Substitutions in a nanobody designed against tubulin-specific chaperone A

The target is tubulin-specific chaperone A from Yarrowia: MPSQIKIKTSALGRLIKEEKLYKQETAEQAARVEKMKANGEDEYDIKKQIEVLKDTEQMVPVMRKKIDEMKASLEGILVSMRRILGGRLGGKVTPPLVLGMKLMKR

The starting nanobody, numbered sequentially along its chain, is: QVQLVESGGGMVQPGGSLRLSCAASGFDVDFYNMSWVRRAPGKGPEWVSTILAGNGRINYADSVKGRFTISRDNAKNTLYLQMNSLKPEDTALYYCAARRAVGPLLHWGQGTQVTVSS

This is the structural model for those sequences.
């Protein structure tokens, strides 16, 4: 459990970096398309760059969905650990589960 | 940290088939535009095929359409190129490449040699 939390937290950090990069690339590509239009560049070349913009832009919601899934997975682990700890405390009859305190290292 | 390793090349007679693999580490293949590029002896690089990040839209060079199939396996983090009906002009060093739609190529592999001759 603690090693899974570390692994998922590291993966979440990478996903957040990737989302930031895709947002930056989308903005840069949008600006490029607008500059090409203003410069009167070839319509076919502009269409190709609009296609690139769409392909980059669609990755932002893909990244957001994966980030949300990873967050939900981490939250599920933490809630599960609270229930284990809460079960131990709830009647004072629950044996101390070695698992709960080991899993979080709180 | 990022690594691309191609394999599956070899010698084959005209009309034959080969399947190239590109094992990726350090990044996820479905988050990058993945391409096959080849370099024939004495020639510059020639783009072969691309599979886009996310939606997986595929494009081929006209010279290989109908004969080559690009694919990826996200679980194995591996890119493939199925090459059928091989011709002598397909002889080249085949590289896989990872890039984003905007900006320079991120990485190249070392390449795998394909030789098509009688």

Every structure and change in binding described here is computed, and none has been checked by experiment.

What happens when the starting nanobody, the initial reference, receives F31Q, Y32N, R57E and R100N? Its F31 rests against target L15, M63 and K66, with a backbone hydrogen bond to Y22, and its Y32 hydrogen-bonds to target E18. Its R57 forms a salt bridge with target D55, while its R100 pairs with target E18 and E25 and lies along L21 and Y22.

Predicted affinity decreases sharply, and no reliable binding pose emerges. Removing two arginines that face acidic residues is a likely cause, though the four substitutions cannot be separated.

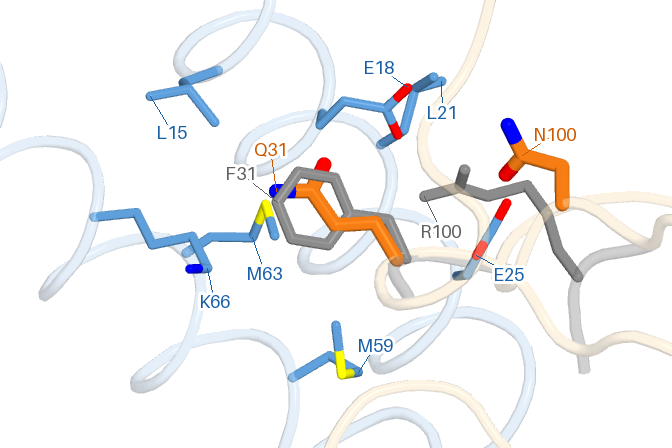
F31Q and R100N are overlaid on the reference pose near target E18, E25, M63 and K66, with old side chains gray, new ones orange and target residues blue. These views use one predicted model apiece and draw its polar contacts as dashes; some don't hold up in repeat predictions, and the text doesn't count them.

How do F31Y, A53V, G54A and R57Q fare? Binder F31 meets target L15, M63 and K66, and binder R57 pairs with target D55. Binder A53 touches target M59 and bonds through its backbone to Q58, while binder G54 grazes both.

The combination is expected to hurt badly, and its placement on the target is uncertain. The lost salt bridge or crowding by larger side chains could be responsible.

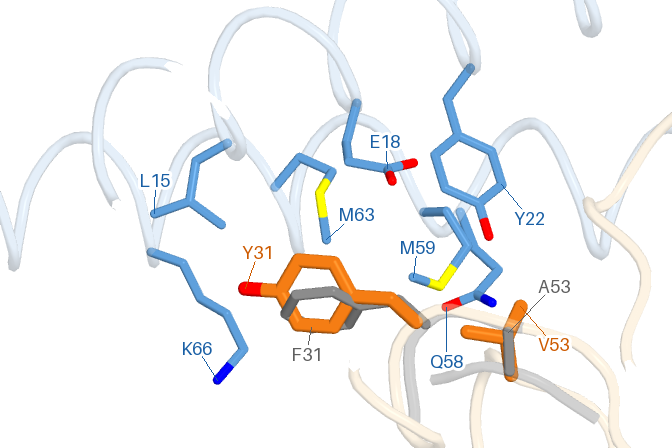
F31Y and A53V are overlaid on the reference pose beside target L15, Q58, M59 and M63.

What does R100Y do alone? The binder's arginine bridges target E18 and E25 and lies against L21 and Y22.

Predicted affinity decreases greatly, leaving no dependable pose. Tyrosine offers bulk without positive charge, which suggests that pairing with the glutamates matters.

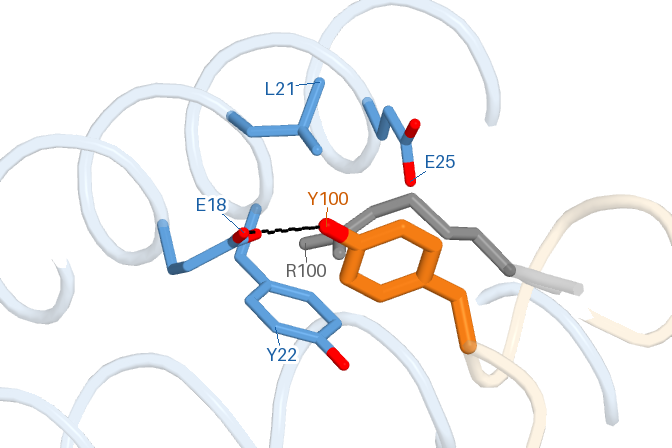
R100Y is shown with target E18, L21, Y22 and E25.

What follows from Y32N, A53V, G54P and R57S? Binder Y32 bonds to target E18, binder A53 and G54 sit by target Q58 and M59, and binder R57 pairs with target D55.

This candidate is expected to hurt binding. Its contacts cannot be assigned with confidence, but shorter side chains may miss E18 and D55, and proline may distort the CDR2 loop.

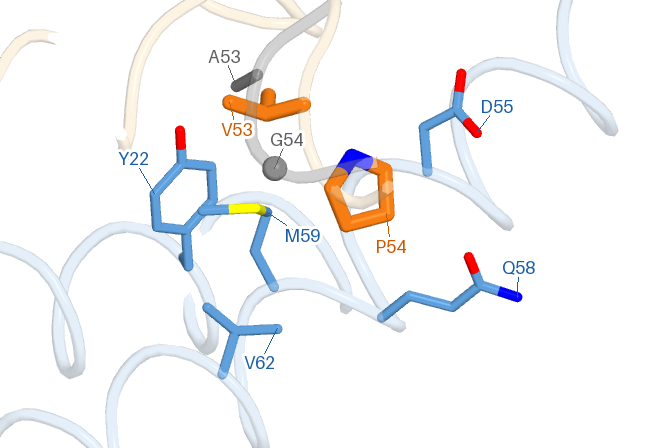
G54P and A53V appear near target D55, Q58, M59 and V62.

How does the nanobody respond to D30P and L52I? Its D30 only brushes target M59, and its L52 scarcely reaches target D55.

Predicted affinity increases, making this the new reference. Binder P30 remains marginal, but I52 now sits against target D55, and binder F31 adds contact with target M59. Closer packing or a stiffer CDR1 loop could explain the gain.

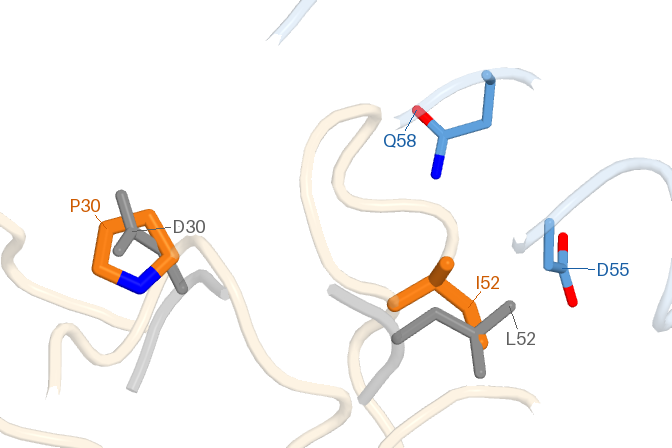
L52I and D30P are drawn with target D55 and Q58.

What comes of adding F31I, A53P, A101H and V102L? Binder F31 touches target L15, M59, M63 and K66, and binder A53 meets target Q58 and M59. In the CDR3 loop, A101 lies on target D55 and T56, and V102 on target E25 and Q29.

Predicted affinity decreases. On the target, I31 trades L15 for E18, P53 keeps the same partners, H101 loses T56 and L102 adds V52. The larger CDR3 side chains may fit poorly, but none is tested alone here.

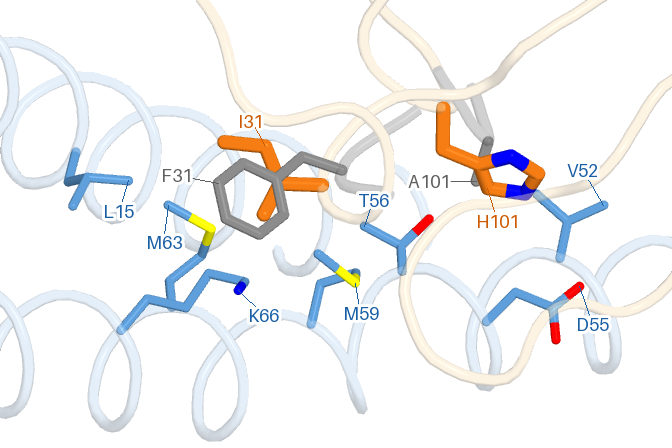
F31I and A101H are shown among target L15, D55, T56, M59, M63 and K66.

What about F31I by itself, replacing the ring that touches target L15, M59, M63 and K66?

It is expected to help and joins the reference, so the previous loss probably came from its companions. Isoleucine gives up L15 but keeps the other contacts, including the backbone bond to target Y22. Binder D28 gains a salt bridge to target K66, binder G26 a backbone bond to target R14, and binder Y32 packing against target E18. A more compact hydrophobic residue may let CDR1 settle closer.

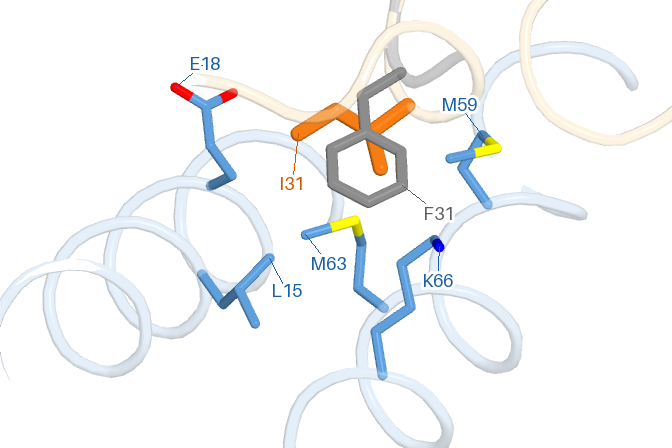
F31I appears beside target L15, E18, M59, M63 and K66.

Does V102P help or hurt, given that the valine lies against target E25 and Q29?

It is expected to hurt. Proline contacts target V52 and T56 instead, so its constrained backbone may turn the loop away from the valine's partners.

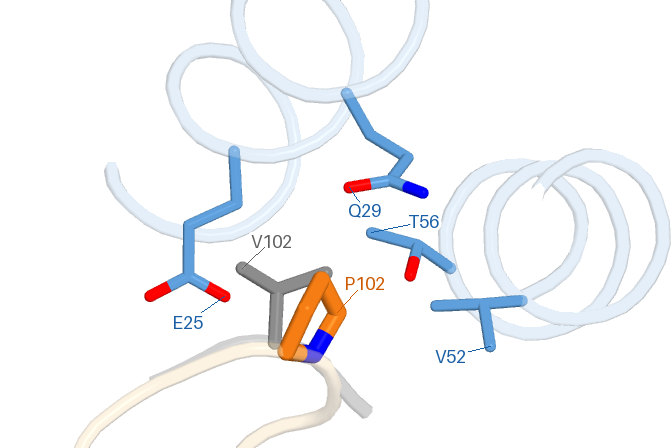
V102P is drawn with target E25, Q29, V52 and T56.

What is the effect of I31V, which shortens the side chain touching target M59, M63 and K66?

Predicted affinity decreases. Valine keeps M63 and K66 but misses M59, while binder G26 loses target R14 and binder V102 loses target Q29. Isoleucine seems to fit this site better than either the smaller valine or the larger phenylalanine.

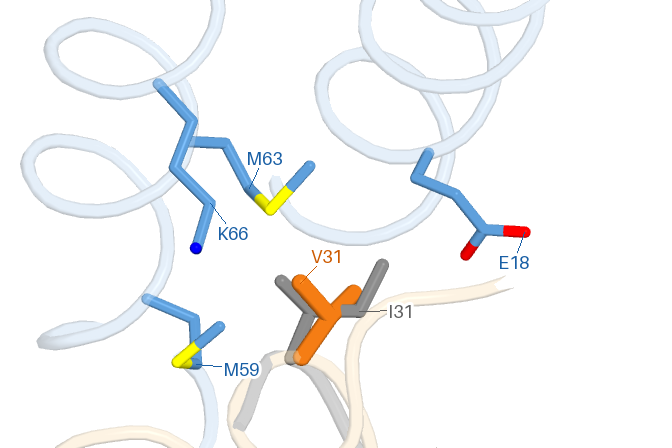
I31V is shown near target E18, M59, M63 and K66.

How does R100N compare with the reference, whose arginine pairs with target E18 and E25 across L21 and Y22?

A large decrease in predicted affinity results. Asparagine merely grazes E18 and Y22. Binder A101 and V102 pick up target Y22 and L21, respectively, but binder I31 loses target Y22 and M63. A short, neutral residue apparently cannot supply the charge and reach that anchor the nanobody.

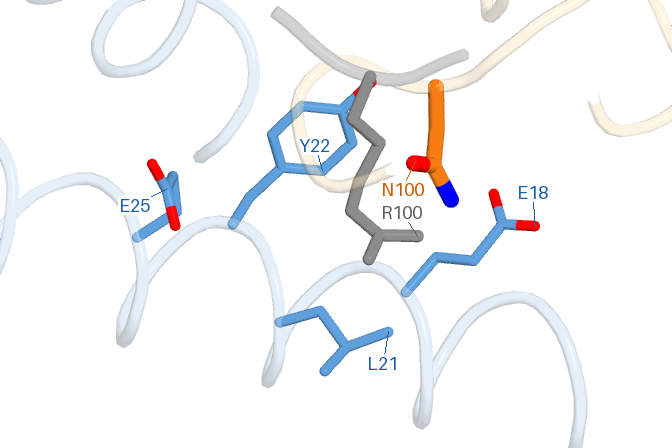
R100N appears with target E18, L21, Y22 and E25.

What if R100F is combined with V102A? These replace the same bridging arginine and the valine lying on target E25 and Q29.

The pair is expected to hurt. F100 lies against target E18, L21 and Y22 without salt bridges, and A102 makes only faint contact. Retained packing may soften the loss, though the contacts do not explain why the similar tyrosine at position 100 fared worse in its own comparison.

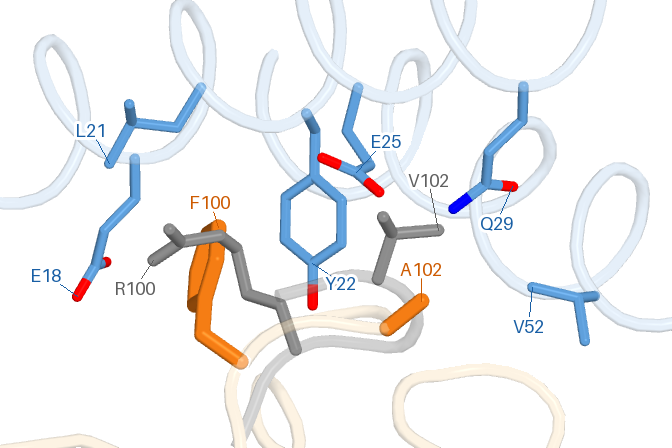
R100F and V102A are drawn with target E18, L21, Y22, E25 and Q29.

What does A101E do where the binder's alanine sits against target D55 and T56?

Predicted affinity decreases steeply, and the candidate cannot be placed reliably. Glutamate probably brings both excess bulk and a repelling charge next to D55.

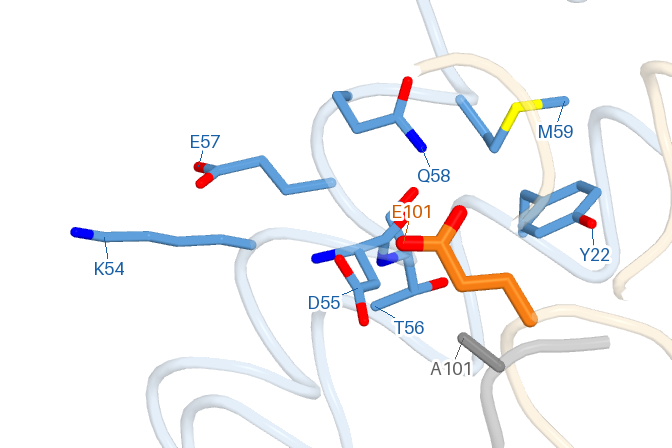
A101E is overlaid on the reference pose near target Y22, D55, T56 and E57.

How do D28F and R100A perform together? Binder D28 pairs with target K66, and binder R100 with target E18 and E25.

They are expected to hurt severely, with no trustworthy pose. Neither replacement can form a salt bridge. Losing R100 may be enough to explain this, so the cost of D28F is unknown.

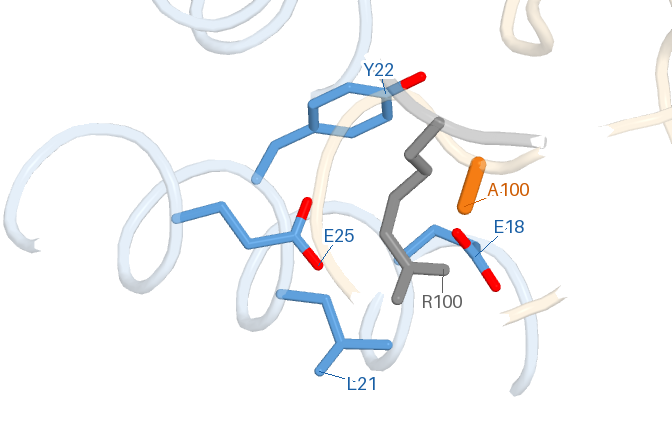
R100A is overlaid on the reference pose beside target E18, L21, Y22 and E25.

What happens with A101F, an uncharged replacement for the alanine on target D55 and T56?

Predicted affinity decreases greatly. The ring keeps both contacts and adds target Y22, but binder D28, I52 and V102 lose target K66, D55 and E25, respectively. Together with A101E, this suggests a tight space where bulk displaces other parts of the interface.

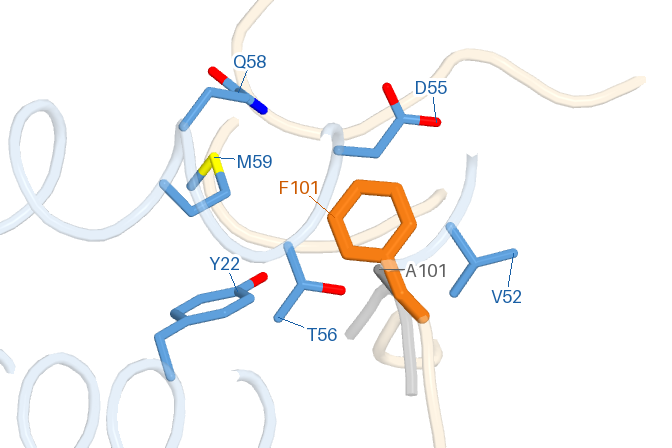
A101F is shown among target Y22, V52, D55 and T56.

What results from G26W, P30D, G54I and N55F? Binder G26 bonds through its backbone to target R14. Binder P30 grazes target M59, binder G54 grazes target Q58 and M59, and binder N55 rests on target Q58.

Predicted affinity increases, and all four enter the reference. W26 reaches target I7, the restored D30 pairs with target K66, I54 meets target V62, and F55 covers target D55, Q58 and M59. Added hydrophobic contact and the salt bridge plausibly outweigh the contacts lost at binder positions 26, 52 and 53.

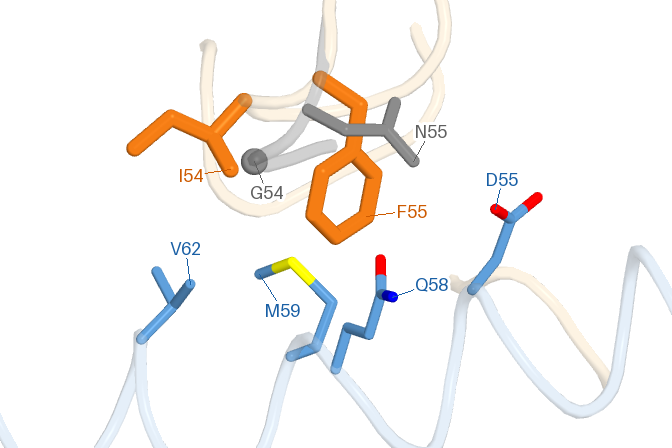
N55F and G54I appear with target D55, Q58, M59 and V62.

How does V102L fare alone, lengthening the side chain on target E25 and Q29?

It is expected to hurt. Leucine keeps both partners and adds target V52, and binder W26 gains target S10, but binder R57 loses a salt bridge to target E51. The extra length may shift the surrounding fit unfavorably.

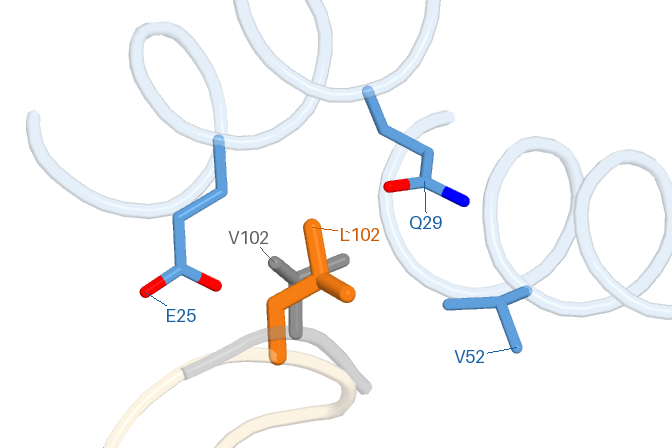
V102L is drawn beside target E25, Q29 and V52.

What changes when F55N removes the binder's ring from target D55, Q58 and M59?

Predicted affinity stays about the same, and the reference keeps F55. Asparagine only skims Q58, but binder A53 regains target M59, binder W26 bonds to target R14, and binder I54 moves from target V62 to D55. These adjustments may compensate, and the earlier gain probably owes more to the other three substitutions.

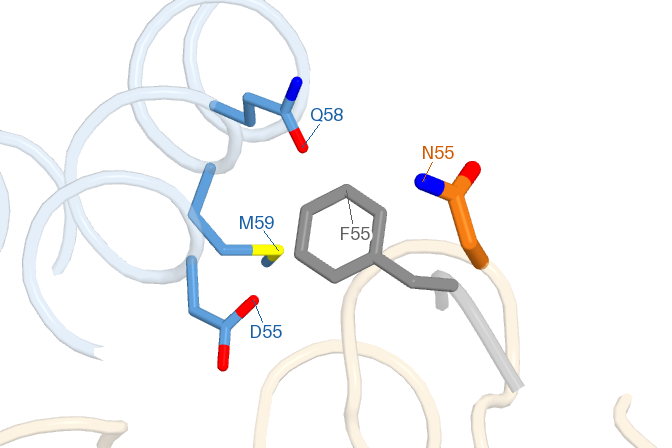
F55N is shown with target D55, Q58 and M59.

What do D30S, I54T, F55N and R57I do together? Binder D30 pairs with target K66, binder I54 touches target V62, binder F55 covers target D55, Q58 and M59, and binder R57 bridges target E51 and D55.

Predicted affinity decreases sharply. S30 hydrogen-bonds to K66 and T54 meets Q58 and M59, but binder N55 and I57 have no stable partners, and binder W26 loses target I7. Since F55N alone changes little, the lost salt bridges are plausible causes, although I54T may contribute.

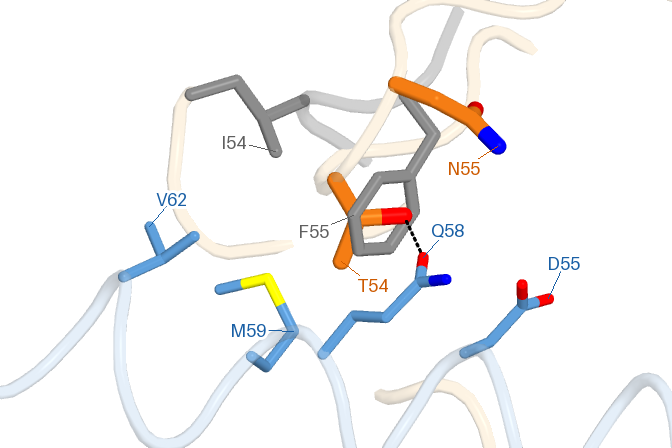
I54T and F55N appear near target D55, Q58, M59 and V62.

The best design overall differs from the start by G26W, F31I, L52I, G54I and N55F. Its predicted affinity is far higher, and its interface is modelled with moderate confidence.

Its sequence is: QVQLVESGGGMVQPGGSLRLSCAASWFDVDIYNMSWVRRAPGKGPEWVSTIIAIFGRINYADSVKGRFTISRDNAKNTLYLQMNSLKPEDTALYYCAARRAVGPLLHWGQGTQVTVSS

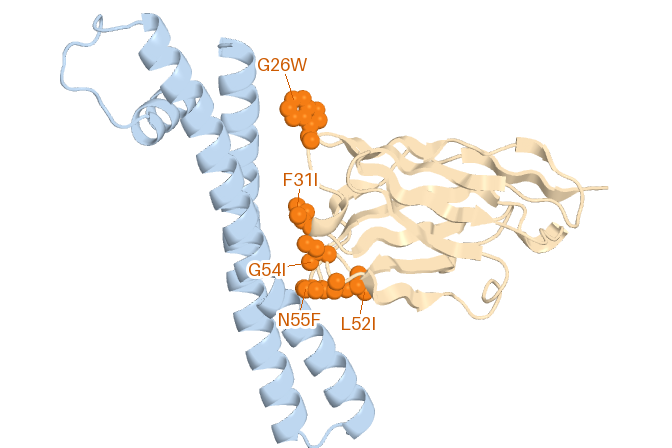
The whole final complex shows the target in pale blue and the binder in pale orange, with side chains that differ from the start as orange spheres.

Against this target, the predictions favor complementary charges around closely fitted hydrophobic side chains. The clearest preference is for arginine at binder position 100, spanning target E18 and E25 while lying along L21 and Y22. Binder R57 pairs with target E51 and D55, binder D28 and D30 with target K66, and binder Y32 hydrogen-bonds to target E18, although these positions are only changed in combinations.

For packing, the predictions favor isoleucine at binder position 31 against target M63 and K66, a small alanine at 101 against target T56, and valine at 102 against target E25 and Q29. Hydrophobic residues at binder positions 26 and 54, reaching target I7 and V62, belong to a favorable combination, while position 55 accepts phenylalanine or asparagine. The changes to avoid are replacing R100, putting bulk or negative charge at 101, shortening I31, and exchanging V102 for proline or leucine.